# A minibinder on the strands of a Streptomyces oxidase family protein

An arginine stood out on the target, a pyridoxamine 5'-phosphate oxidase family protein from Streptomyces. It lay on a strand, where a turn of the starting 90-residue minibinder met it with a salt bridge, a backbone hydrogen bond and nonpolar packing. All structures and outcomes here were predicted by computation, and none was measured experimentally.

Target sequence: MPENHANWGAFVAAEPELAQTVEARFGAFTHHTLATLRRDGSPRTTGLEVRFVNGELWLGMMPASRKALDLRRDPRFSLQANPGPGTEMGGGDVRVGGRAGEGDDPGVKAAYGEEVEPPEPFHLFHT

Starting binder: MKEWLVYLIKEIDGIPFSQAIDSFYLESDEEALAKLERSLDRYFSENPELDPSDYDISLMSEDGDEFSYSLKDLSSGKSFFLAAVNLDNN

Co-folded model of the target and the binder:
Amino acid sequence: MPENHANWGAFVAAEPELAQTVEARFGAFTHHTLATLRRDGSPRTTGLEVRFVNGELWLGMMPASRKALDLRRDPRFSLQANPGPGTEMGGGDVRVGGRAGEGDDPGVKAAYGEEVEPPEPFHLFHT
Amino acid sequence: MKEWLVYLIKEIDGIPFSQAIDSFYLESDEEALAKLERSLDRYFSENPELDPSDYDISLMSEDGDEFSYSLKDLSSGKSFFLAAVNLDNN
Repeated sequence: MPENHANWGAFVAAEPELAQTVEARFGAFTHHTLATLRRDGSPRTTGLEVRFVNGELWLGMMPASRKALDLRRDPRFSLQANPGPGTEMGGGDVRVGGRAGEGDDPGVKAAYGEEVEPPEPFHLFHT
Repeated sequence: MKEWLVYLIKEIDGIPFSQAIDSFYLESDEEALAKLERSLDRYFSENPELDPSDYDISLMSEDGDEFSYSLKDLSSGKSFFLAAVNLDNN
């Protein structure tokens, strides 16, 4: 649903009520699922933490992780919010798709590090 | 106990689109592939318009944190995927 927008900020501007729902779902759990593309075009699915910082969505990952290397080669991704515990898979299916670029803004990195406390070192990708 | 989520993954406009369709719990990853295979069987049972014999079904990943099958449509050559992912190991 929150697909086909240039970035999170553009999505918020176009669909503000839906964006609130999406943000709440990503805020409800710590870990979510990212699909990136392998060199042969097949998907790689992994867990990660994400954060909304200054109205933008950032993907946190280890610098040399396979998903980070995938994104540097091909920025296309799909992010699926953790659906919650148990067998209820139909309760609020939320995903964000698009392209991610690696970010190095020190202020964003500091804010992310304070809120998430990720293992060091870590990298952020802006969506 | 660790929760594993099963994702249906297909390409839409060059972007991998994923949808959580099942989950299961394991104390270790020893049985994760067998559980994914049960989720695949359930998927076909719940989608009777799909015939498993129309697909080349191959295991493509069994990396500790992800197990996945490729389902290649024999007539079109296009694939979709079912992947089991453990969210606690990232």

That arginine was Arg76. Nearby, the binder's second strand made backbone hydrogen bonds to target Ser78 and Arg95, while its other strands covered target Thr33, Pro43 and Thr45. Each trial was built on the best design so far, the current lead, and compared with it.

## The rim and the binder's second strand

The first trial was Y25S/L74D. Binder Tyr25, on the second strand, grazed target Pro85 and Gly86, and Leu74, in a loop, had no steady contact. With this pair, the binder was expected to bind about as tightly, and the starting design stayed. The variant could not be placed confidently, so the tie said little about either side chain.

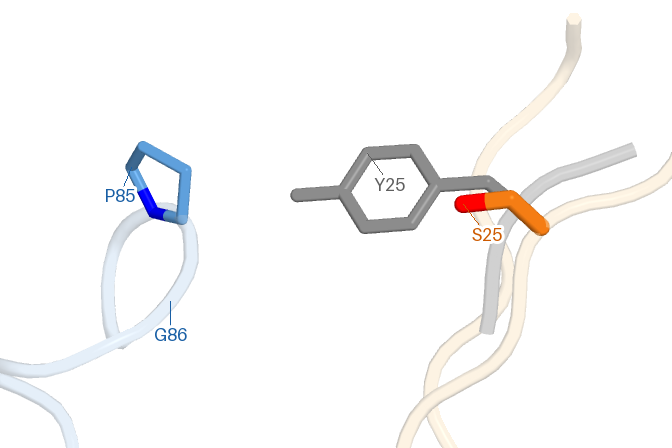
Y25S near target Pro85 and Gly86, with the old side chain gray, the new one orange and target residues blue. Dashes in these pictures mark polar contacts in a single prediction; the text goes by what most predictions agree on, which may be fewer bonds.

L87N changed a binder loop leucine that lay lightly against target His31, His32, Thr33, Gly47 and Asn82. Should the binder carry it, the model said, affinity would fall. No reliable pose emerged, but asparagine is costlier to strip of water than leucine and may have suited this shallow contact poorly.

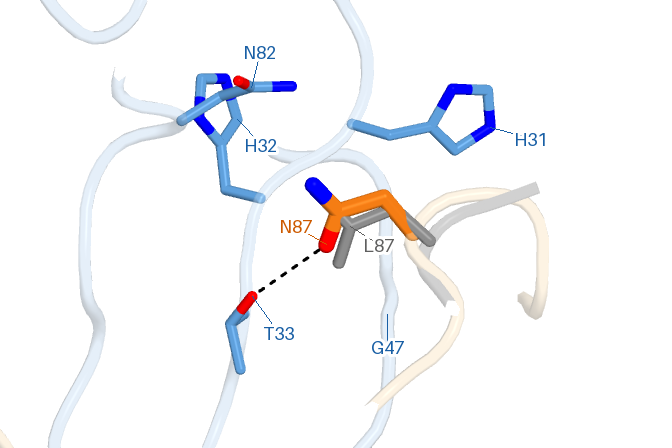
L87N with target His31, His32, Thr33, Gly47 and Asn82.

I15D replaced an isoleucine on the binder's second strand that packed against target Arg76. With the aspartate included, the binder was predicted to underperform the current lead. Its position on the target was uncertain. An acid beside an arginine sounds attractive, but isoleucine offers nonpolar surface and favors strand geometry, and aspartate probably gave up both.

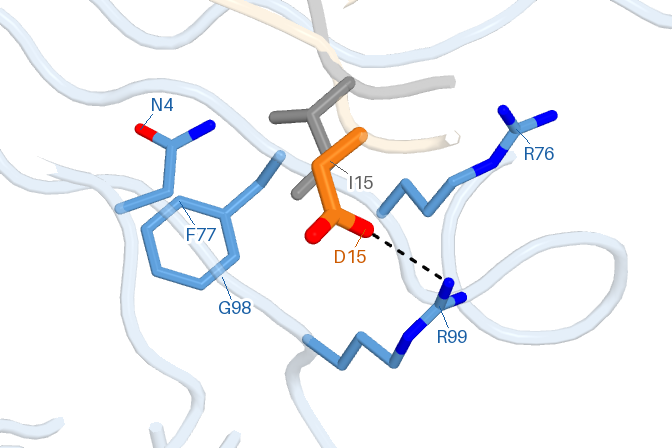
I15D with target Arg76, Phe77 and Gly98 among the residues drawn.

Further along that strand came A20P, where the alanine only brushed target Gln80 and Met89. Per the model, it probably raised affinity, and it was carried forward. Pro20 packed against both residues and target Pro83. Binder Ile15 also reached target Gly98 and Leu87 settled against His32, while Ser23 left Met89. The larger nonpolar side chain likely filled space that alanine had left open.

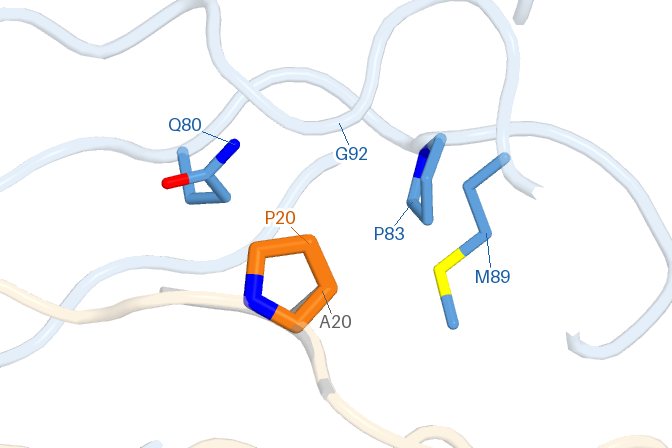
A20P among target Gln80, Pro83, Met89 and Gly92.

## Across the binder's sheet

S68R put an arginine on the binder's fourth strand, where the serine had no lasting contact with the target. Checked in silico, it looked like a large downgrade. There was no trustworthy pose to inspect, though target Arg38 and Arg44 were in the neighborhood and may have repelled a bulky positive side chain.

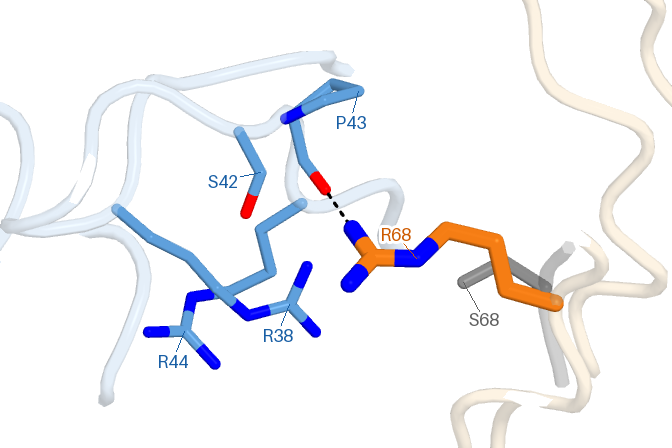
S68R near target Arg38, Ser42, Pro43 and Arg44.

On the binder's first strand, Y7R replaced a tyrosine that hydrogen-bonded to target Thr33 and packed against Thr33 and Gln80. With this mutation, the binder was expected to bind far less tightly. The model could not settle on a complex. Presumably a long, charged chain was a poor substitute for a flat ring on this uncharged patch.

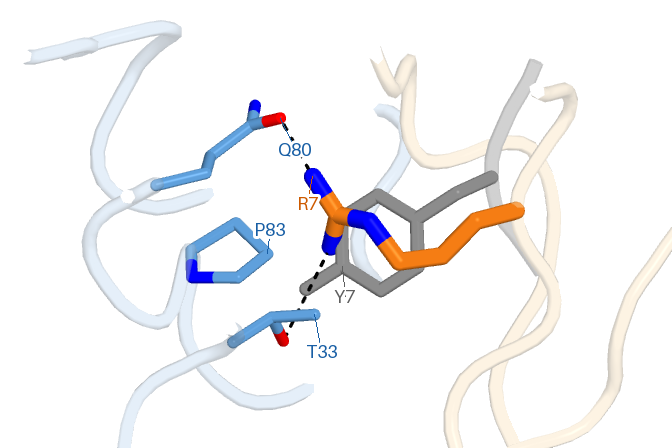
Y7R with target Thr33, Gln80 and Pro83.

D22H altered a second-strand aspartate of the binder that just reached target Thr87 and Met89. The forecast for a binder carrying it was a steep fall in affinity. Again the pose was uncertain, and the aspartate's faint contacts did not explain so large a loss.

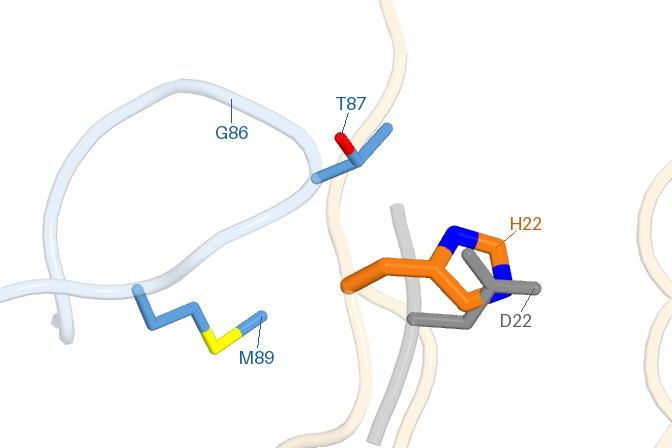
D22H beside target Gly86, Thr87 and Met89.

F81W enlarged a ring on the binder's fifth strand that rested on target Ser42 and Pro43. With tryptophan included, the binder was predicted to outbind the current lead, and it took over. Trp81 kept the same partners. Aromatic faces stack well on proline, so the broader indole probably covered this patch more fully.

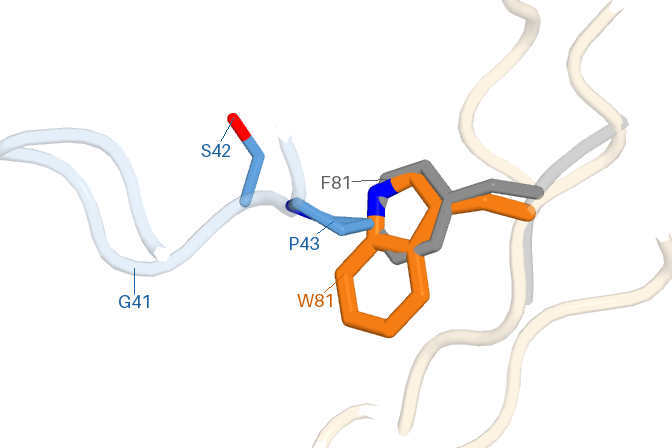
F81W against target Gly41, Ser42 and Pro43.

## Around Arg76, Arg38 and their neighbors

E11L replaced the glutamate on the binder's first strand that formed the salt bridge with target Arg76. In the model, it probably boosted affinity, and it was kept. Leu11 made only glancing contact with target Leu37 and Gly41, hardly enough to explain the gain. The salt bridge may have been worth little, as is common where water competes for both charges.

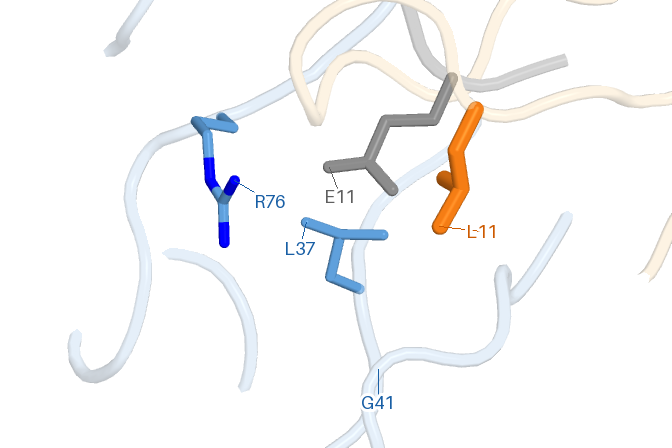
E11L with target Leu37, Gly41 and Arg76.

F17W/E66L changed two binder strands. Phe17 packed against target Arg95, while Glu66 formed a salt bridge with Arg38, packed on Arg44 and Thr45, and hydrogen-bonded to Thr45, including its backbone. The computed pair looked like a downgrade. Trp17 still lay on Arg95, but Leu66 held no steady contact, and binder residues 14 to 16 lost contacts with target Arg76 and Phe77. Losing the glutamate's polar network was the likelier cause, although neither mutation was tried alone.

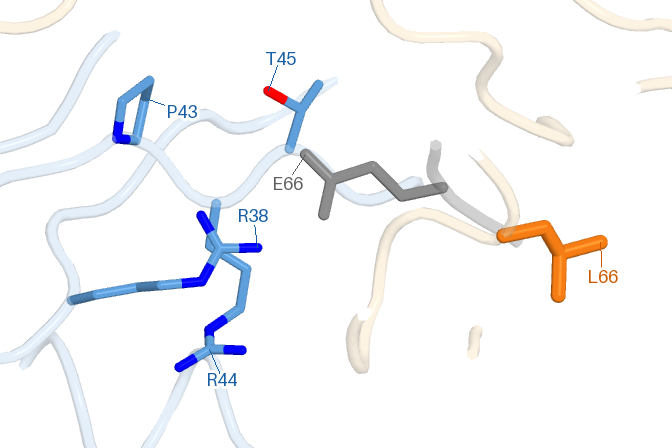
E66L with target Arg38, Pro43, Arg44 and Thr45.

P20F revisited the binder proline that packed against target Gln80, Pro83 and Met89. With phenylalanine there, the binder was expected to bind about as tightly, so the proline stayed. Phe20 packed only on Pro83, and binder Gly14 and Pro16 lost their respective contacts with target Arg76 and Phe77. Since both rings fared better than alanine, reaching Pro83 may have mattered more than proline's special backbone.

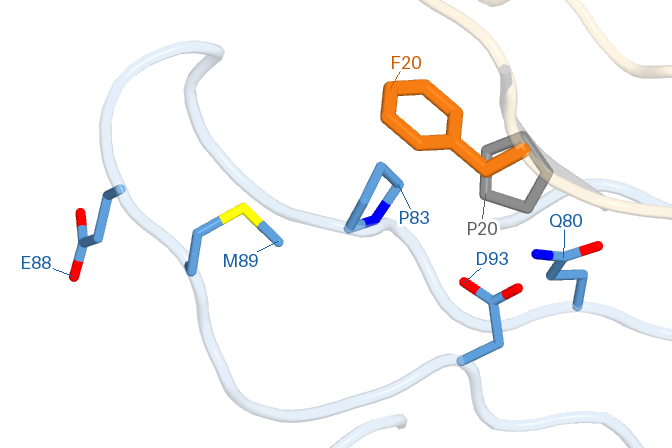
P20F with target Gln80, Pro83, Glu88, Met89 and Asp93.

E62D shortened an acid on the binder's third strand that had no steady partner at that point. Affinity was predicted to hold steady should the binder carry it, and Glu62 was retained. Asp62 formed salt bridges with target Arg38 and Arg44, and binder Met60 packed against Arg38. These new pairings brought no clear benefit, perhaps because they barely repaid the cost of shedding water.

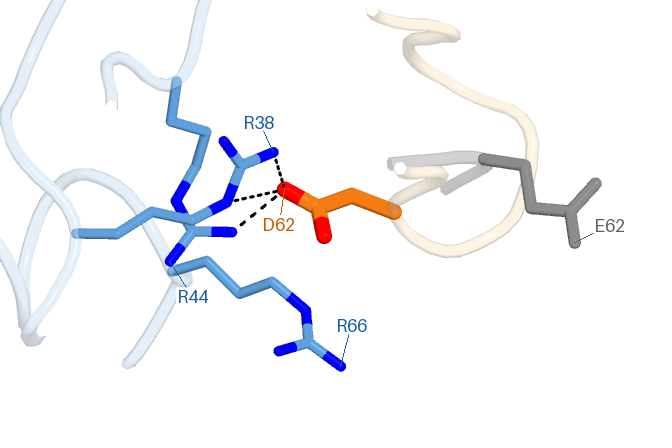
E62D with target Arg38, Arg44 and Arg66, the old binder laid onto the new pose.

## The Pro43 patch and the binder's turn

In I9V/G14I, the binder's first-strand Ile9 had packed on target Pro43, and Gly14, in the turn, had made a backbone hydrogen bond to Arg76. With both mutations included, the binder was predicted to trail the current lead. Val9 still touched Pro43, and Ile14 packed against Arg76 without the hydrogen bond. Either thinner coverage of the proline or a branched residue straining the turn could have been responsible.

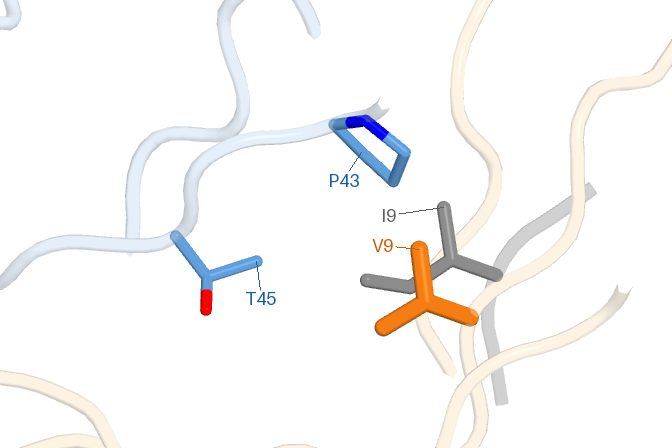
I9V with target Pro43 and Thr45.

F17Q/W81R replaced the binder's aromatic rings on target Arg95 and on Ser42 and Pro43, respectively. Per the model, the pair probably lowered affinity sharply. Gln17 only skimmed target Ser78 and Arg95, and Arg81 kept Pro43 but brought positive charge close to Arg38. Binder Glu3 gained a hydrogen bond to target Asn82, while Ile15 and Pro16 slipped off Arg76 and Phe77. Repulsion and lost ring packing were both plausible causes, and the trial could not separate them.

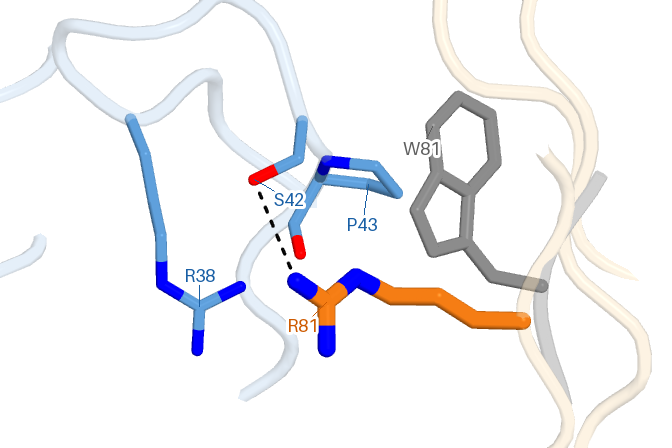
W81R with target Arg38, Ser42 and Pro43.

G14E changed only the binder glycine whose backbone bonded to target Arg76. Checked in silico, it came out as a downgrade. Yet Glu14 kept that bond and added both packing and a salt bridge with Arg76, so the contacts did not explain the loss. Glycine can adopt backbone angles that other residues resist, and a turn needing them would fit both this result and the one with isoleucine.

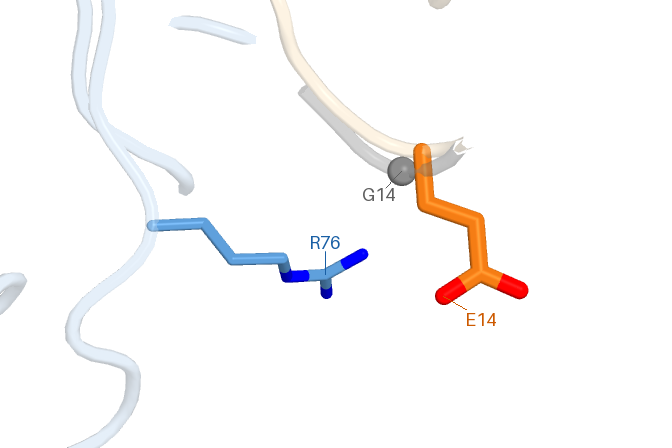
G14E beside target Arg76.

## Thr33, Gln80 and the adjoining loops

Y7H/E27S combined a change to the binder tyrosine on target Thr33 and Gln80 with one to a loop glutamate that had no steady contact. With the pair, the binder was expected to bind more tightly, and it became the current lead. His7 kept the hydrogen bond and packing with Thr33 but left Gln80, while Ser27 stayed clear of the target. Binder Pro16, Phe17 and Met60 gained packing on target Thr36, Ser78 and Arg38, respectively. Unlike arginine, histidine preserved a flat ring, and its smaller size may have let the sheet settle, though E27S could also have contributed.

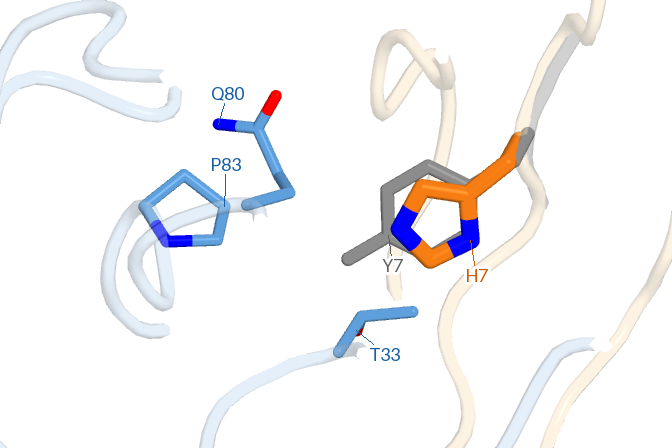
Y7H with target Thr33, Gln80 and Pro83.

S18T/D63E changed the binder's second-strand Ser18, whose backbone bonded to target Arg95, and loop Asp63, which formed a salt bridge with Arg66. A binder carrying both was predicted to gain affinity, and both were adopted. Thr18 kept the backbone bond and added a hydrogen bond to target Gln80. Glu63 had no steady partner, but binder Asp65 took up Arg66, Phe17 packed on Arg95 and Leu87 reached His31. Binder His7 lost its hydrogen bond to Thr33, and Pro16 left Thr36 and Phe77. Threonine's strand preference and new bond offered a reasonable explanation, but its share could not be isolated.

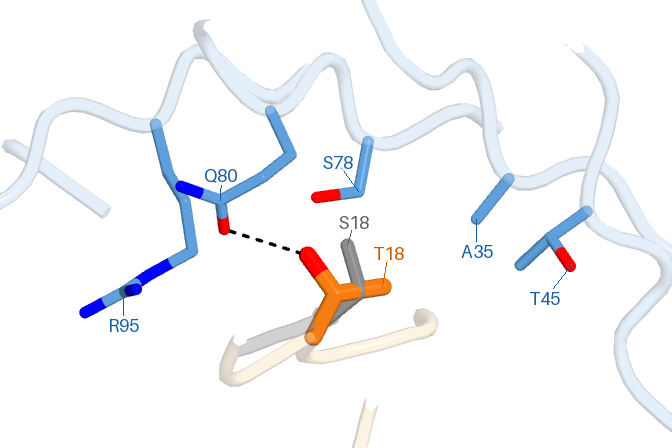
S18T with target Ala35, Thr45, Ser78, Gln80 and Arg95.

D13E lengthened an aspartate in the binder's turn that made fleeting contact with target Arg76. With it included, the binder was predicted to track the current lead closely, and it was not taken up. Glu13 had no steady contact, suggesting that either acid mostly faced solvent.

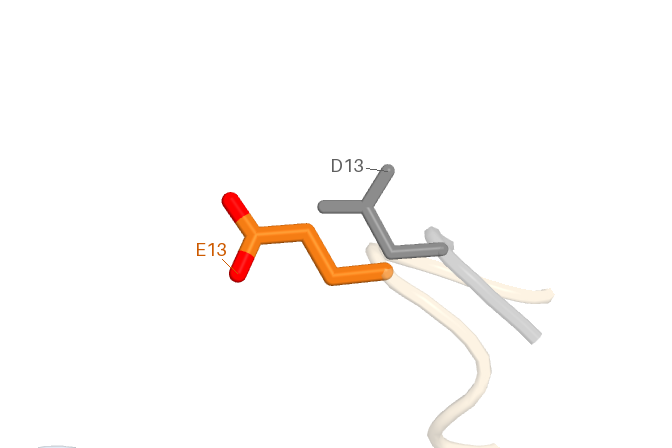
D13E, with no target residue close enough to be drawn.

## What the target asks of a binder

The best design carried Y7H/E11L/S18T/A20P/E27S/D63E/F81W. It had a confidently modelled interface and was predicted to bind far better than the start.

Final binder: MKEWLVHLIKLIDGIPFTQPIDSFYLSSDEEALAKLERSLDRYFSENPELDPSDYDISLMSEEGDEFSYSLKDLSSGKSFWLAAVNLDNN

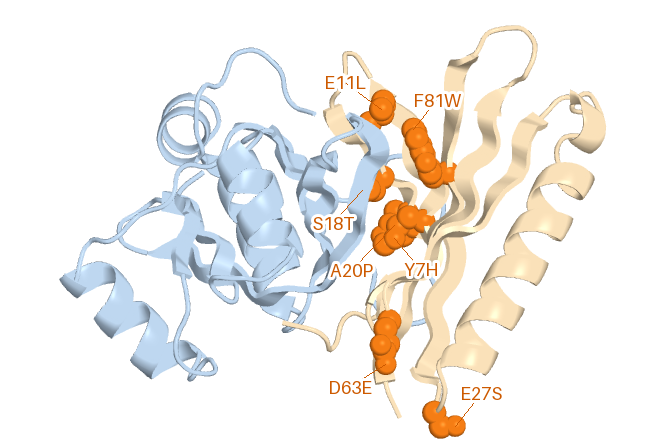
The whole final complex, with the target pale blue, the binder pale orange and side chains that differ from the start as orange spheres.

The predictions favored a binder strand held by backbone hydrogen bonds from Pro16 to target Ser78 and from Thr18 to Arg95, with Phe17 lying against that arginine. They also favored covering the target's prolines with nonpolar side chains: Trp81 and Ile9 on Pro43, and Leu5 and a ring at binder position 20 on Pro83. Target Thr33 appeared to suit a flat ring at position 7, and binder positions 11, 15 and 87 did better with leucine or isoleucine than with the polar alternatives compared.

Acids seemed best placed at the target's basic cluster. In the final model, binder Glu66 joined Arg38 and Thr45, Glu62 now paired with Arg38 and Arg44, and Asp65 met Arg66. Target Arg76, by contrast, did not reward acids at binder positions 11, 14 or 15. The predictions argued for keeping binder Gly14 and Asp22, and against putting arginine on Thr33 or near Arg38.